Nanobody design against a DUF1488 domain-containing protein

The target is a DUF1488 domain-containing protein from the Rhizobium/Agrobacterium group.

Target sequence: MTVSFPNAARSYDETKQRIRFLGHDGMFEVKFFLNIEALGLDRPVRDLSEADYLKAFDAMRAKILKVAERLYKSRGGNAVNLESSDF

Starting nanobody, numbered sequentially along the chain: QVQLQESGGGLVQAGGSLRLSCTVSGRILLMSILGWFRQAAGKGREFVAAMRWALGSTYHTDSVKGRFTISKDSAKNTMYLQMNSLKPEDTAVYYCAHGSLLYISDFRDHVSNWGQGTQVTVSS

All structures and binding effects described here come from computer prediction, and none from a laboratory measurement.

1. Judged against the starting design, R27N with L102R confers greatly diminished predicted binding. In the starting binder, Arg27 of CDR1 hydrogen-bonds to the backbone of target Ser84, and Leu102 of CDR3 rests on target Asp52 and Ala56. The candidate has no reliable placement on the target, so its contacts cannot be read. A charged group may sit poorly against Ala56, but either change could be responsible. Both are dropped.

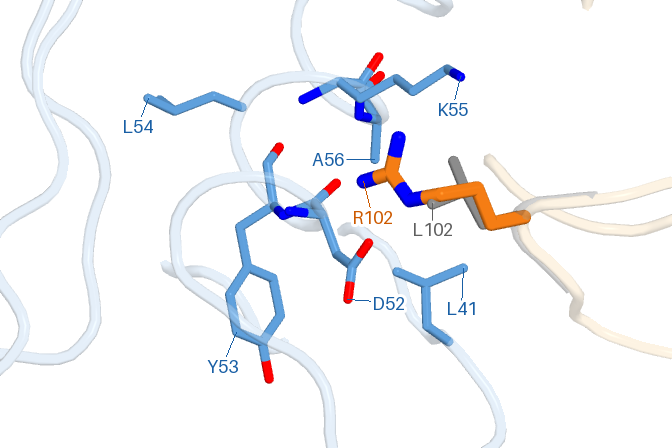
L102R near target Asp52, Lys55 and Ala56, with the candidate overlaid on the earlier pose, the old side chain gray, the new one orange and target residues blue. Dashes in these pictures mark polar contacts in a single prediction; the text counts only contacts that most of the models share.

2. Given M31W and Y103W, the candidate is expected to fall far short of the starting design in binding. Binder Met31 in CDR1 lies among target Leu39, Leu41, Ala56 and Met60, while Tyr103 in CDR3 leans on target Lys55. Again no dependable pose emerges. A rigid indole may not fit where flexible methionine does, though the pair leaves that unproven. Neither change is kept.

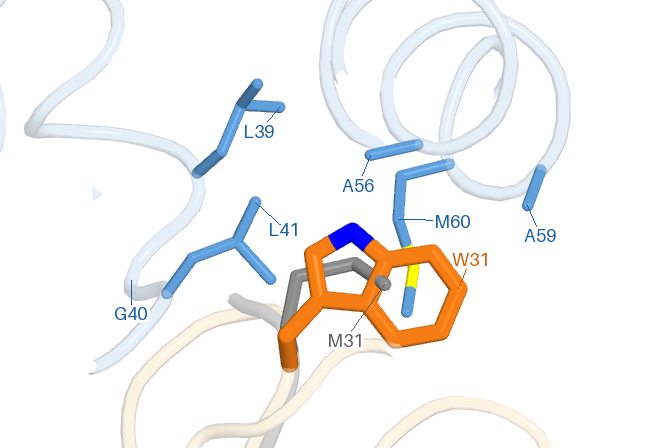
M31W with target Leu39, Leu41, Ala56 and Met60.

3. L101F: predicted binding improves over the starting design. In CDR3, Leu101 only grazes the target loop at Leu41, Asp42 and Val45, whereas Phe101 settles against Asp42. The broad, flat ring probably covers this stretch of loop better than a branched side chain. The candidate becomes the best design so far.

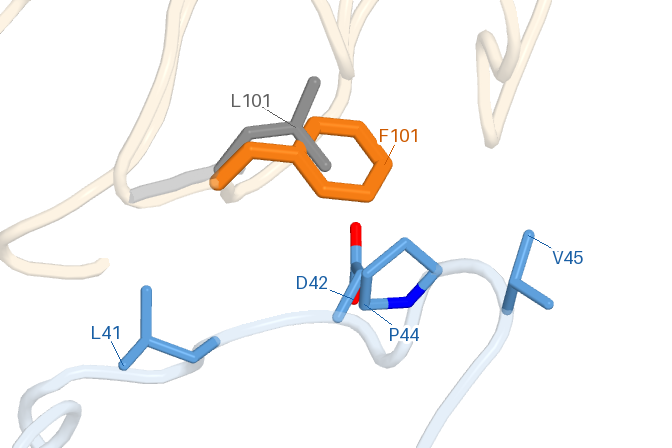
L101F beside target Leu41, Asp42, Pro44 and Val45.

4. Compared with the best design so far, A54D confers diminished predicted binding. Ala54 in CDR2 touches target Lys63. Asp54 forms a salt bridge with that lysine and contacts target Met60, while binder Arg52 loses its own contact with Met60. Binder Phe101 and His110 also reach target Pro44. The salt bridge may not repay the cost of putting a carboxylate beside a nonpolar methionine. Ala54 stays.

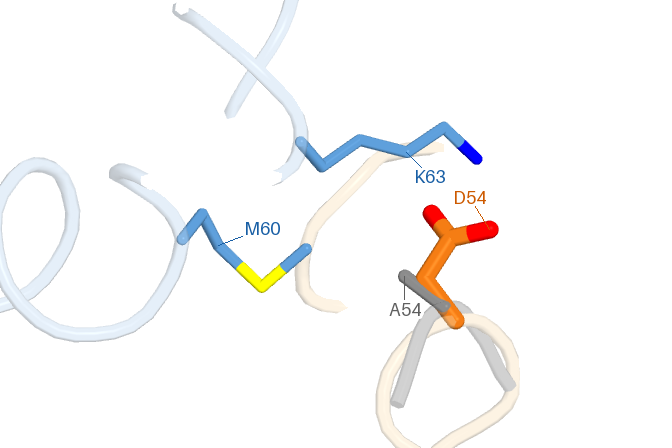
A54D with target Met60 and Lys63.

5. With L30V and Y103R, the candidate is expected to bind far more weakly than the best design so far. Leu30 in CDR1 nestles among target Ala38, Leu39, Met60, Lys63, Ile64 and Phe87, and binder Tyr103 hydrogen-bonds to target Lys55. The model finds no convincing pose for the candidate. Valine could underfill the hydrophobic site, and arginine could repel Lys55, but these effects cannot be separated here. Both changes are discarded.

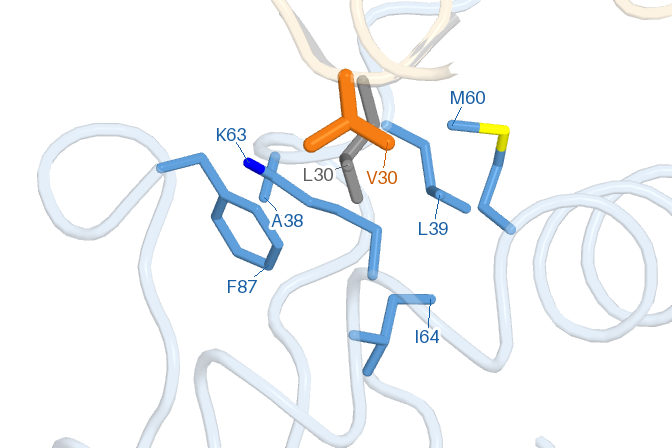
L30V among target Ala38, Leu39, Met60, Lys63, Ile64 and Phe87.

6. R27A: predicted binding holds roughly steady versus the best design so far. Binder Arg27 now only brushes target Ser84 and Ser85, and Ala27 makes no lasting contact. Elsewhere, binder Tyr103 picks up target Arg46. The long, charged side chain at position 27 seems to contribute little. With no clear gain, the change is not carried forward.

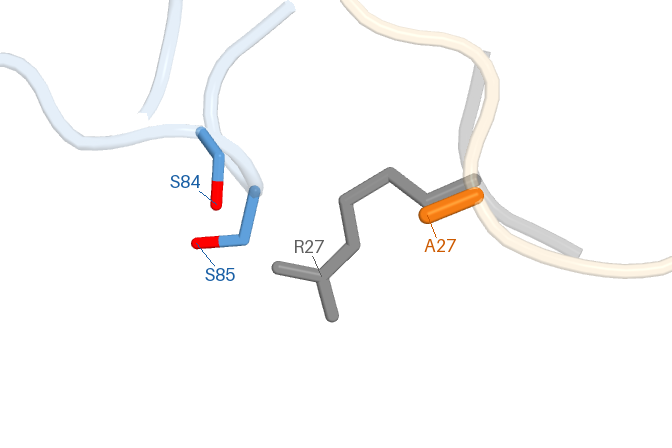
R27A near target Ser84 and Ser85.

7. Judged against the best design so far, R52Y with F101L confers much diminished predicted binding. Arg52 in CDR2 lies against target Met60, but Tyr52 finds no stable partner. The restored binder Leu101 touches target Asp42 and Val45, and binder Tyr103 meets target Arg46. Undoing the favorable phenylalanine probably explains part of the decline, and losing the Met60 contact may add to it. Arg52 and Phe101 remain.

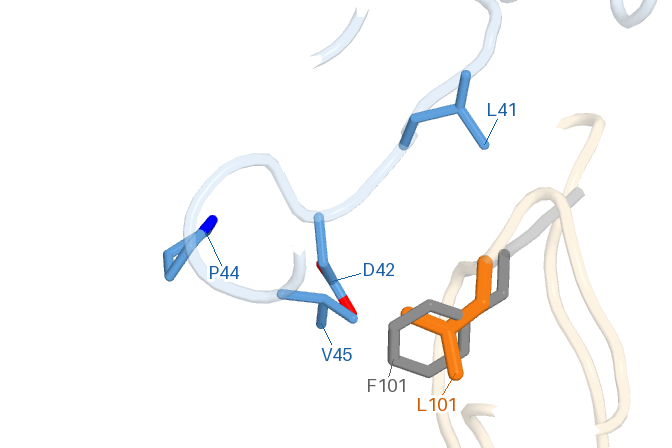
F101L beside target Leu41, Asp42, Pro44 and Val45.

8. Given R52F and A54Q, the candidate is expected to fall short of the best design so far in binding. Like tyrosine, binder Phe52 fails to keep the contact with target Met60. Binder Gln54 touches Met60 in place of the Lys63 contact that alanine makes. Arginine's flexible stem may reach this helix more easily than a ring does, although neither change is tested alone. Both are set aside.

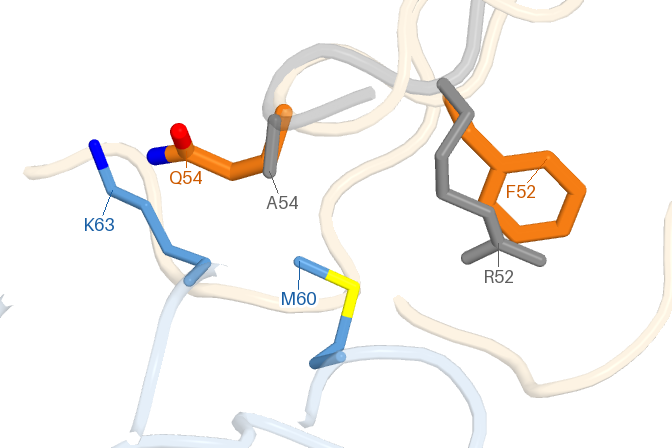
A54Q and R52F with target Met60 and Lys63.

9. L29S with L102F: predicted binding deteriorates versus the best design so far. Leu29 in CDR1 covers target Gly40, whereas Ser29 hydrogen-bonds to the backbone of target Leu39. Binder Phe102 keeps leucine's contacts with target Lys55 and Ala56 but loses Asp52. Binder Phe101 and His110 gain target Pro44. Lost packing at either changed position could outweigh the new interactions, and both leucines stay.

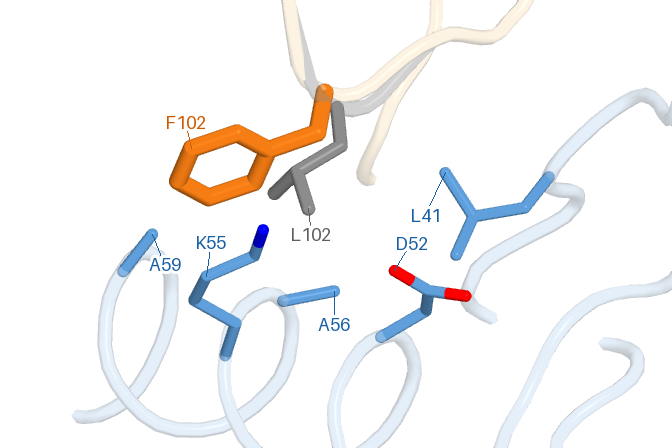
L102F with target Leu41, Asp52, Lys55, Ala56 and Ala59.

10. Relative to the best design so far, Y103W alone confers diminished predicted binding. Binder Tyr103 hydrogen-bonds to target Lys55, while Trp103 simply lies against it. Tyrosine's hydroxyl can accept a hydrogen bond from lysine and the indole nitrogen cannot, which may explain the loss. The decline is milder than in candidate 2, suggesting that M31W also did harm there. Tyr103 is retained.

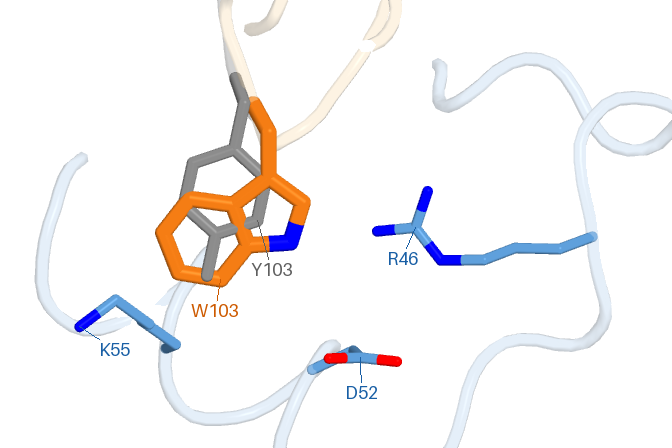
Y103W with target Arg46, Asp52 and Lys55.

11. With L55F and F101Y, the candidate is expected to bind far less well than the best design so far. Leu55 in CDR2 rests on target Met60, and Phe55 extends to target Ala59 as well. Binder Tyr101 keeps target Asp42 and adds Pro44. Both residues touch more of the target, so the contacts do not explain the decline, and it cannot be assigned to either change. Neither is adopted.

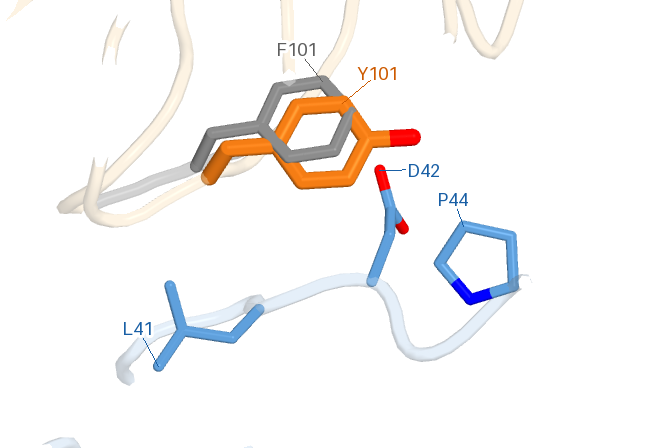
F101Y beside target Leu41, Asp42 and Pro44.

12. L30V alone: predicted binding deteriorates sharply versus the best design so far. Binder Val30 still touches target Leu39, Met60 and Phe87, but loses Lys63, Ile64 and Ala38, including the backbone hydrogen bond to Ala38. Valine is shorter than leucine and branches next to the backbone, so it probably cannot fill this site while holding the main chain in place. This change could account for much of the loss in candidate 5. Leu30 stays.

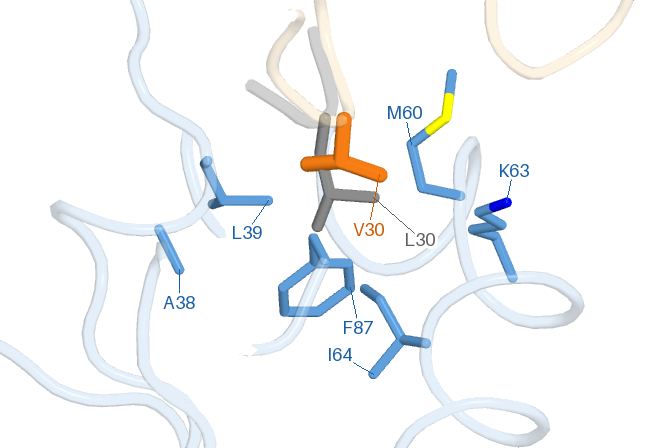
L30V with target Ala38, Leu39, Met60, Lys63, Ile64 and Phe87.

13. Judged against the best design so far, H110Y confers diminished predicted binding. His110 in CDR3 sits against target Val45, and Tyr110 keeps that contact while adding Pro44. The contacts offer no reason for the loss, but a larger ring brings no predicted advantage here. His110 is kept.

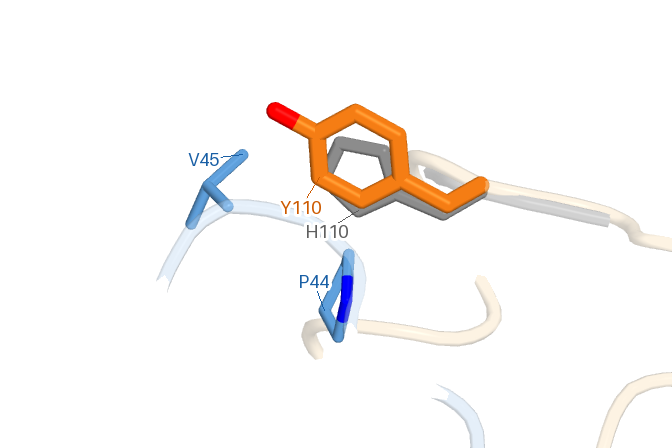
H110Y next to target Pro44 and Val45.

14. Given M31G, the candidate is expected to fall short of the best design so far in binding. Binder Gly31 keeps the backbone hydrogen bond to target Leu39 but gives up methionine's packing against Leu39, Leu41, Ala56 and Met60. Other binder residues shift: Leu30 loses target Ile64, Arg52 loses target Met60, and Ser100 loses its bond to target Gly40. New contacts from binder Leu55, Leu102 and Tyr103 apparently do not compensate. Methionine probably both fills the hydrophobic patch and steadies its neighbors, and it remains.

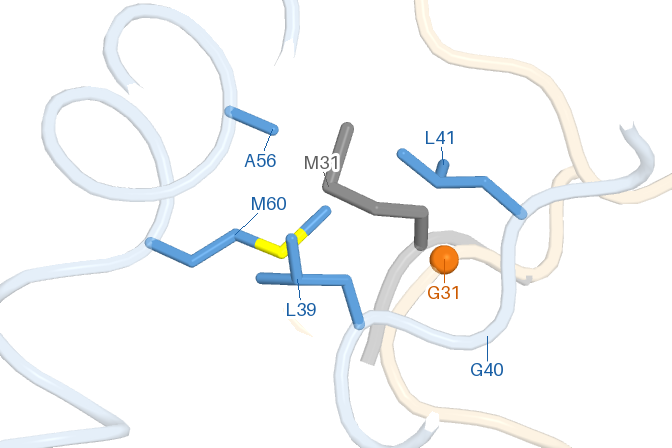
M31G with target Leu39, Gly40, Leu41, Ala56 and Met60.

15. L55P: predicted binding deteriorates versus the best design so far. Binder Leu55 lies on target Met60, whereas Pro55 has no persistent contact. Proline has less reach and restricts the backbone, either of which could weaken CDR2's hold. Binder Arg27 gains a hydrogen bond to the target Ser84 backbone, and binder Tyr103 packs against target Lys55, but the change is not kept.

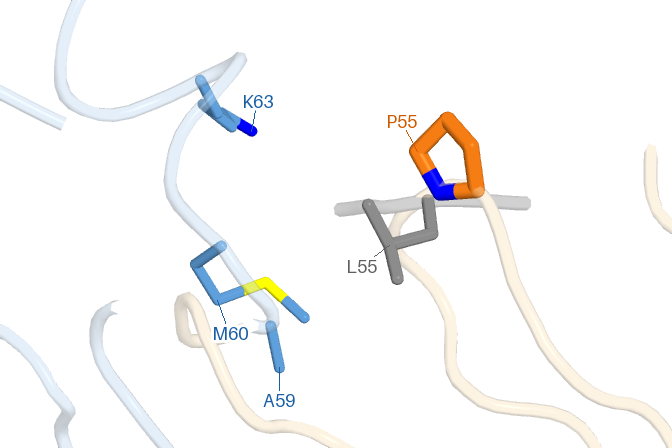
L55P near target Ala59, Met60 and Lys63.

16. Compared with the best design so far, S100G with S112H confers greatly improved predicted binding. Both positions are in CDR3. Gly100 preserves serine's main-chain hydrogen bonds to target Asp42 but loses the bond to the target Gly40 backbone. His112 gives up serine's hydrogen bond to Asp42 and only skims Asp42 and Pro44. Binder Leu29 gains target Ala38. The contacts do not readily explain so large a gain. Glycine may let the two backbones fit together with less strain, but neither change is isolated. Both are carried forward in the new best design so far.

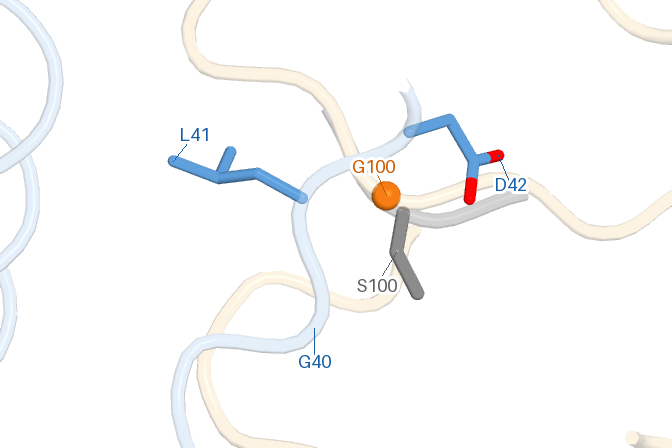
S100G beside target Gly40, Leu41 and Asp42.

17. Given G100R, the candidate is expected to fall far short of the best design so far in binding. Binder Arg100 keeps the main-chain bonds to target Asp42, adds a salt bridge with it, and presses against Gly40, Leu41 and Asp42. Meanwhile CDR1 shifts: Leu29 loses target Ala38, Leu30 loses its backbone bond to Ala38, and Arg27 trades packing on target Ser84 for bonds to the Ser84 and Phe87 backbones. The bulky side chain may be unseating CDR1, at a cost the salt bridge cannot cover. Gly100 stays.

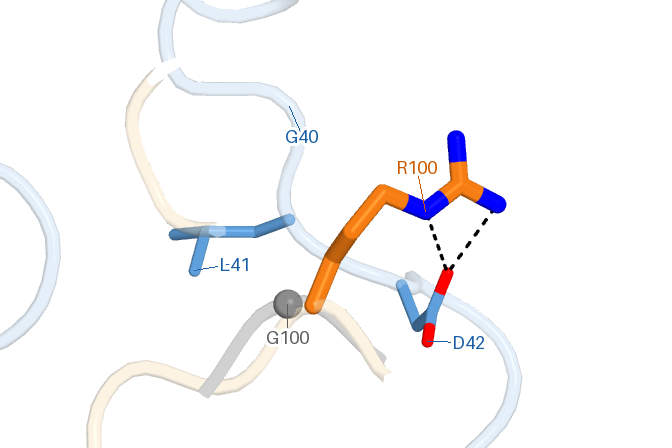
G100R beside target Gly40, Leu41 and Asp42.

18. L29K: predicted binding holds about steady versus the best design so far. Binder Leu29 touches target Ala38, Gly40 and Ser84. Lys29 keeps Ala38 and Gly40, loses Ser84, and hydrogen-bonds to the backbone of target Glu37. Lysine's hydrocarbon stem can plausibly stand in for leucine, making the exchange roughly even. The change is not adopted.

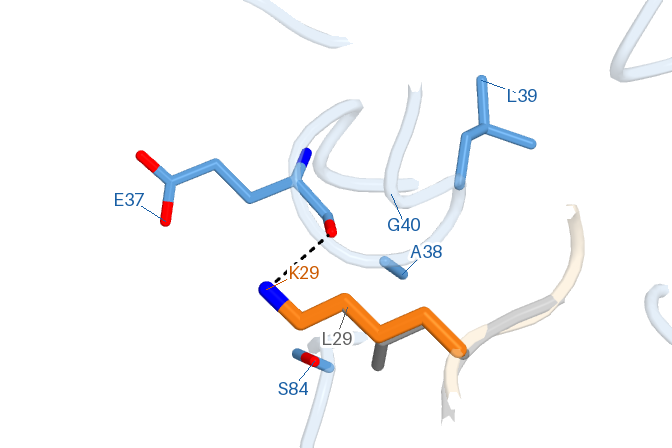
L29K with target Glu37, Ala38, Leu39, Gly40 and Ser84.

The best design overall is candidate 16, which carries S100G, L101F and S112H. It has a confidently modelled interface and is predicted to bind far better than the starting nanobody.

Final sequence: QVQLQESGGGLVQAGGSLRLSCTVSGRILLMSILGWFRQAAGKGREFVAAMRWALGSTYHTDSVKGRFTISKDSAKNTMYLQMNSLKPEDTAVYYCAHGGFLYISDFRDHVHNWGQGTQVTVSS

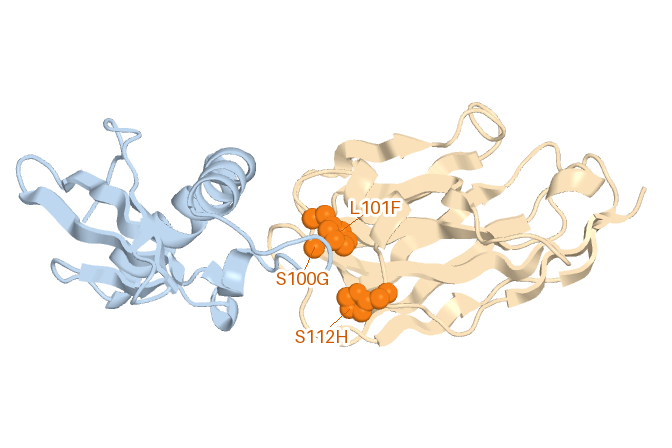
The final complex, with the target pale blue, the binder pale orange and the side chains that differ from the start as orange spheres.

The predictions favor a binder that fills the target's hydrophobic surface around Leu39, Leu41, Ala56, Met60, Ile64 and Phe87. Binder Leu30 and Met31 do this while bonding to the backbones of target Ala38 and Leu39, and shortening either costs predicted binding. In CDR2, the favored set is Arg52 and Leu55 against target Met60, with a small Ala54 by target Lys63.

Along the target's Asp42 loop, the predictions favor main-chain hydrogen bonds from a small residue at binder position 100, with Phe101 lying over Asp42, Pro44 and Val45. Gly100 is favored in combination with His112, and their separate shares are unknown. Binder Leu102 suits the target helix at Asp52, Lys55 and Ala56. Tyrosine is preferred to tryptophan at binder position 103, and histidine to tyrosine at 110. Binder positions 27 and 29 are more forgiving, accepting alanine and lysine respectively.

The predictions argue against bulk at binder position 100, aspartate at 54 and proline at 55, and less firmly against rings at 31 and 52, which appear only in paired changes. Neither new salt bridge, to target Lys63 or Asp42, improves predicted binding, so added contacts seem less valuable here than preserving the hydrophobic fit and backbone pairing.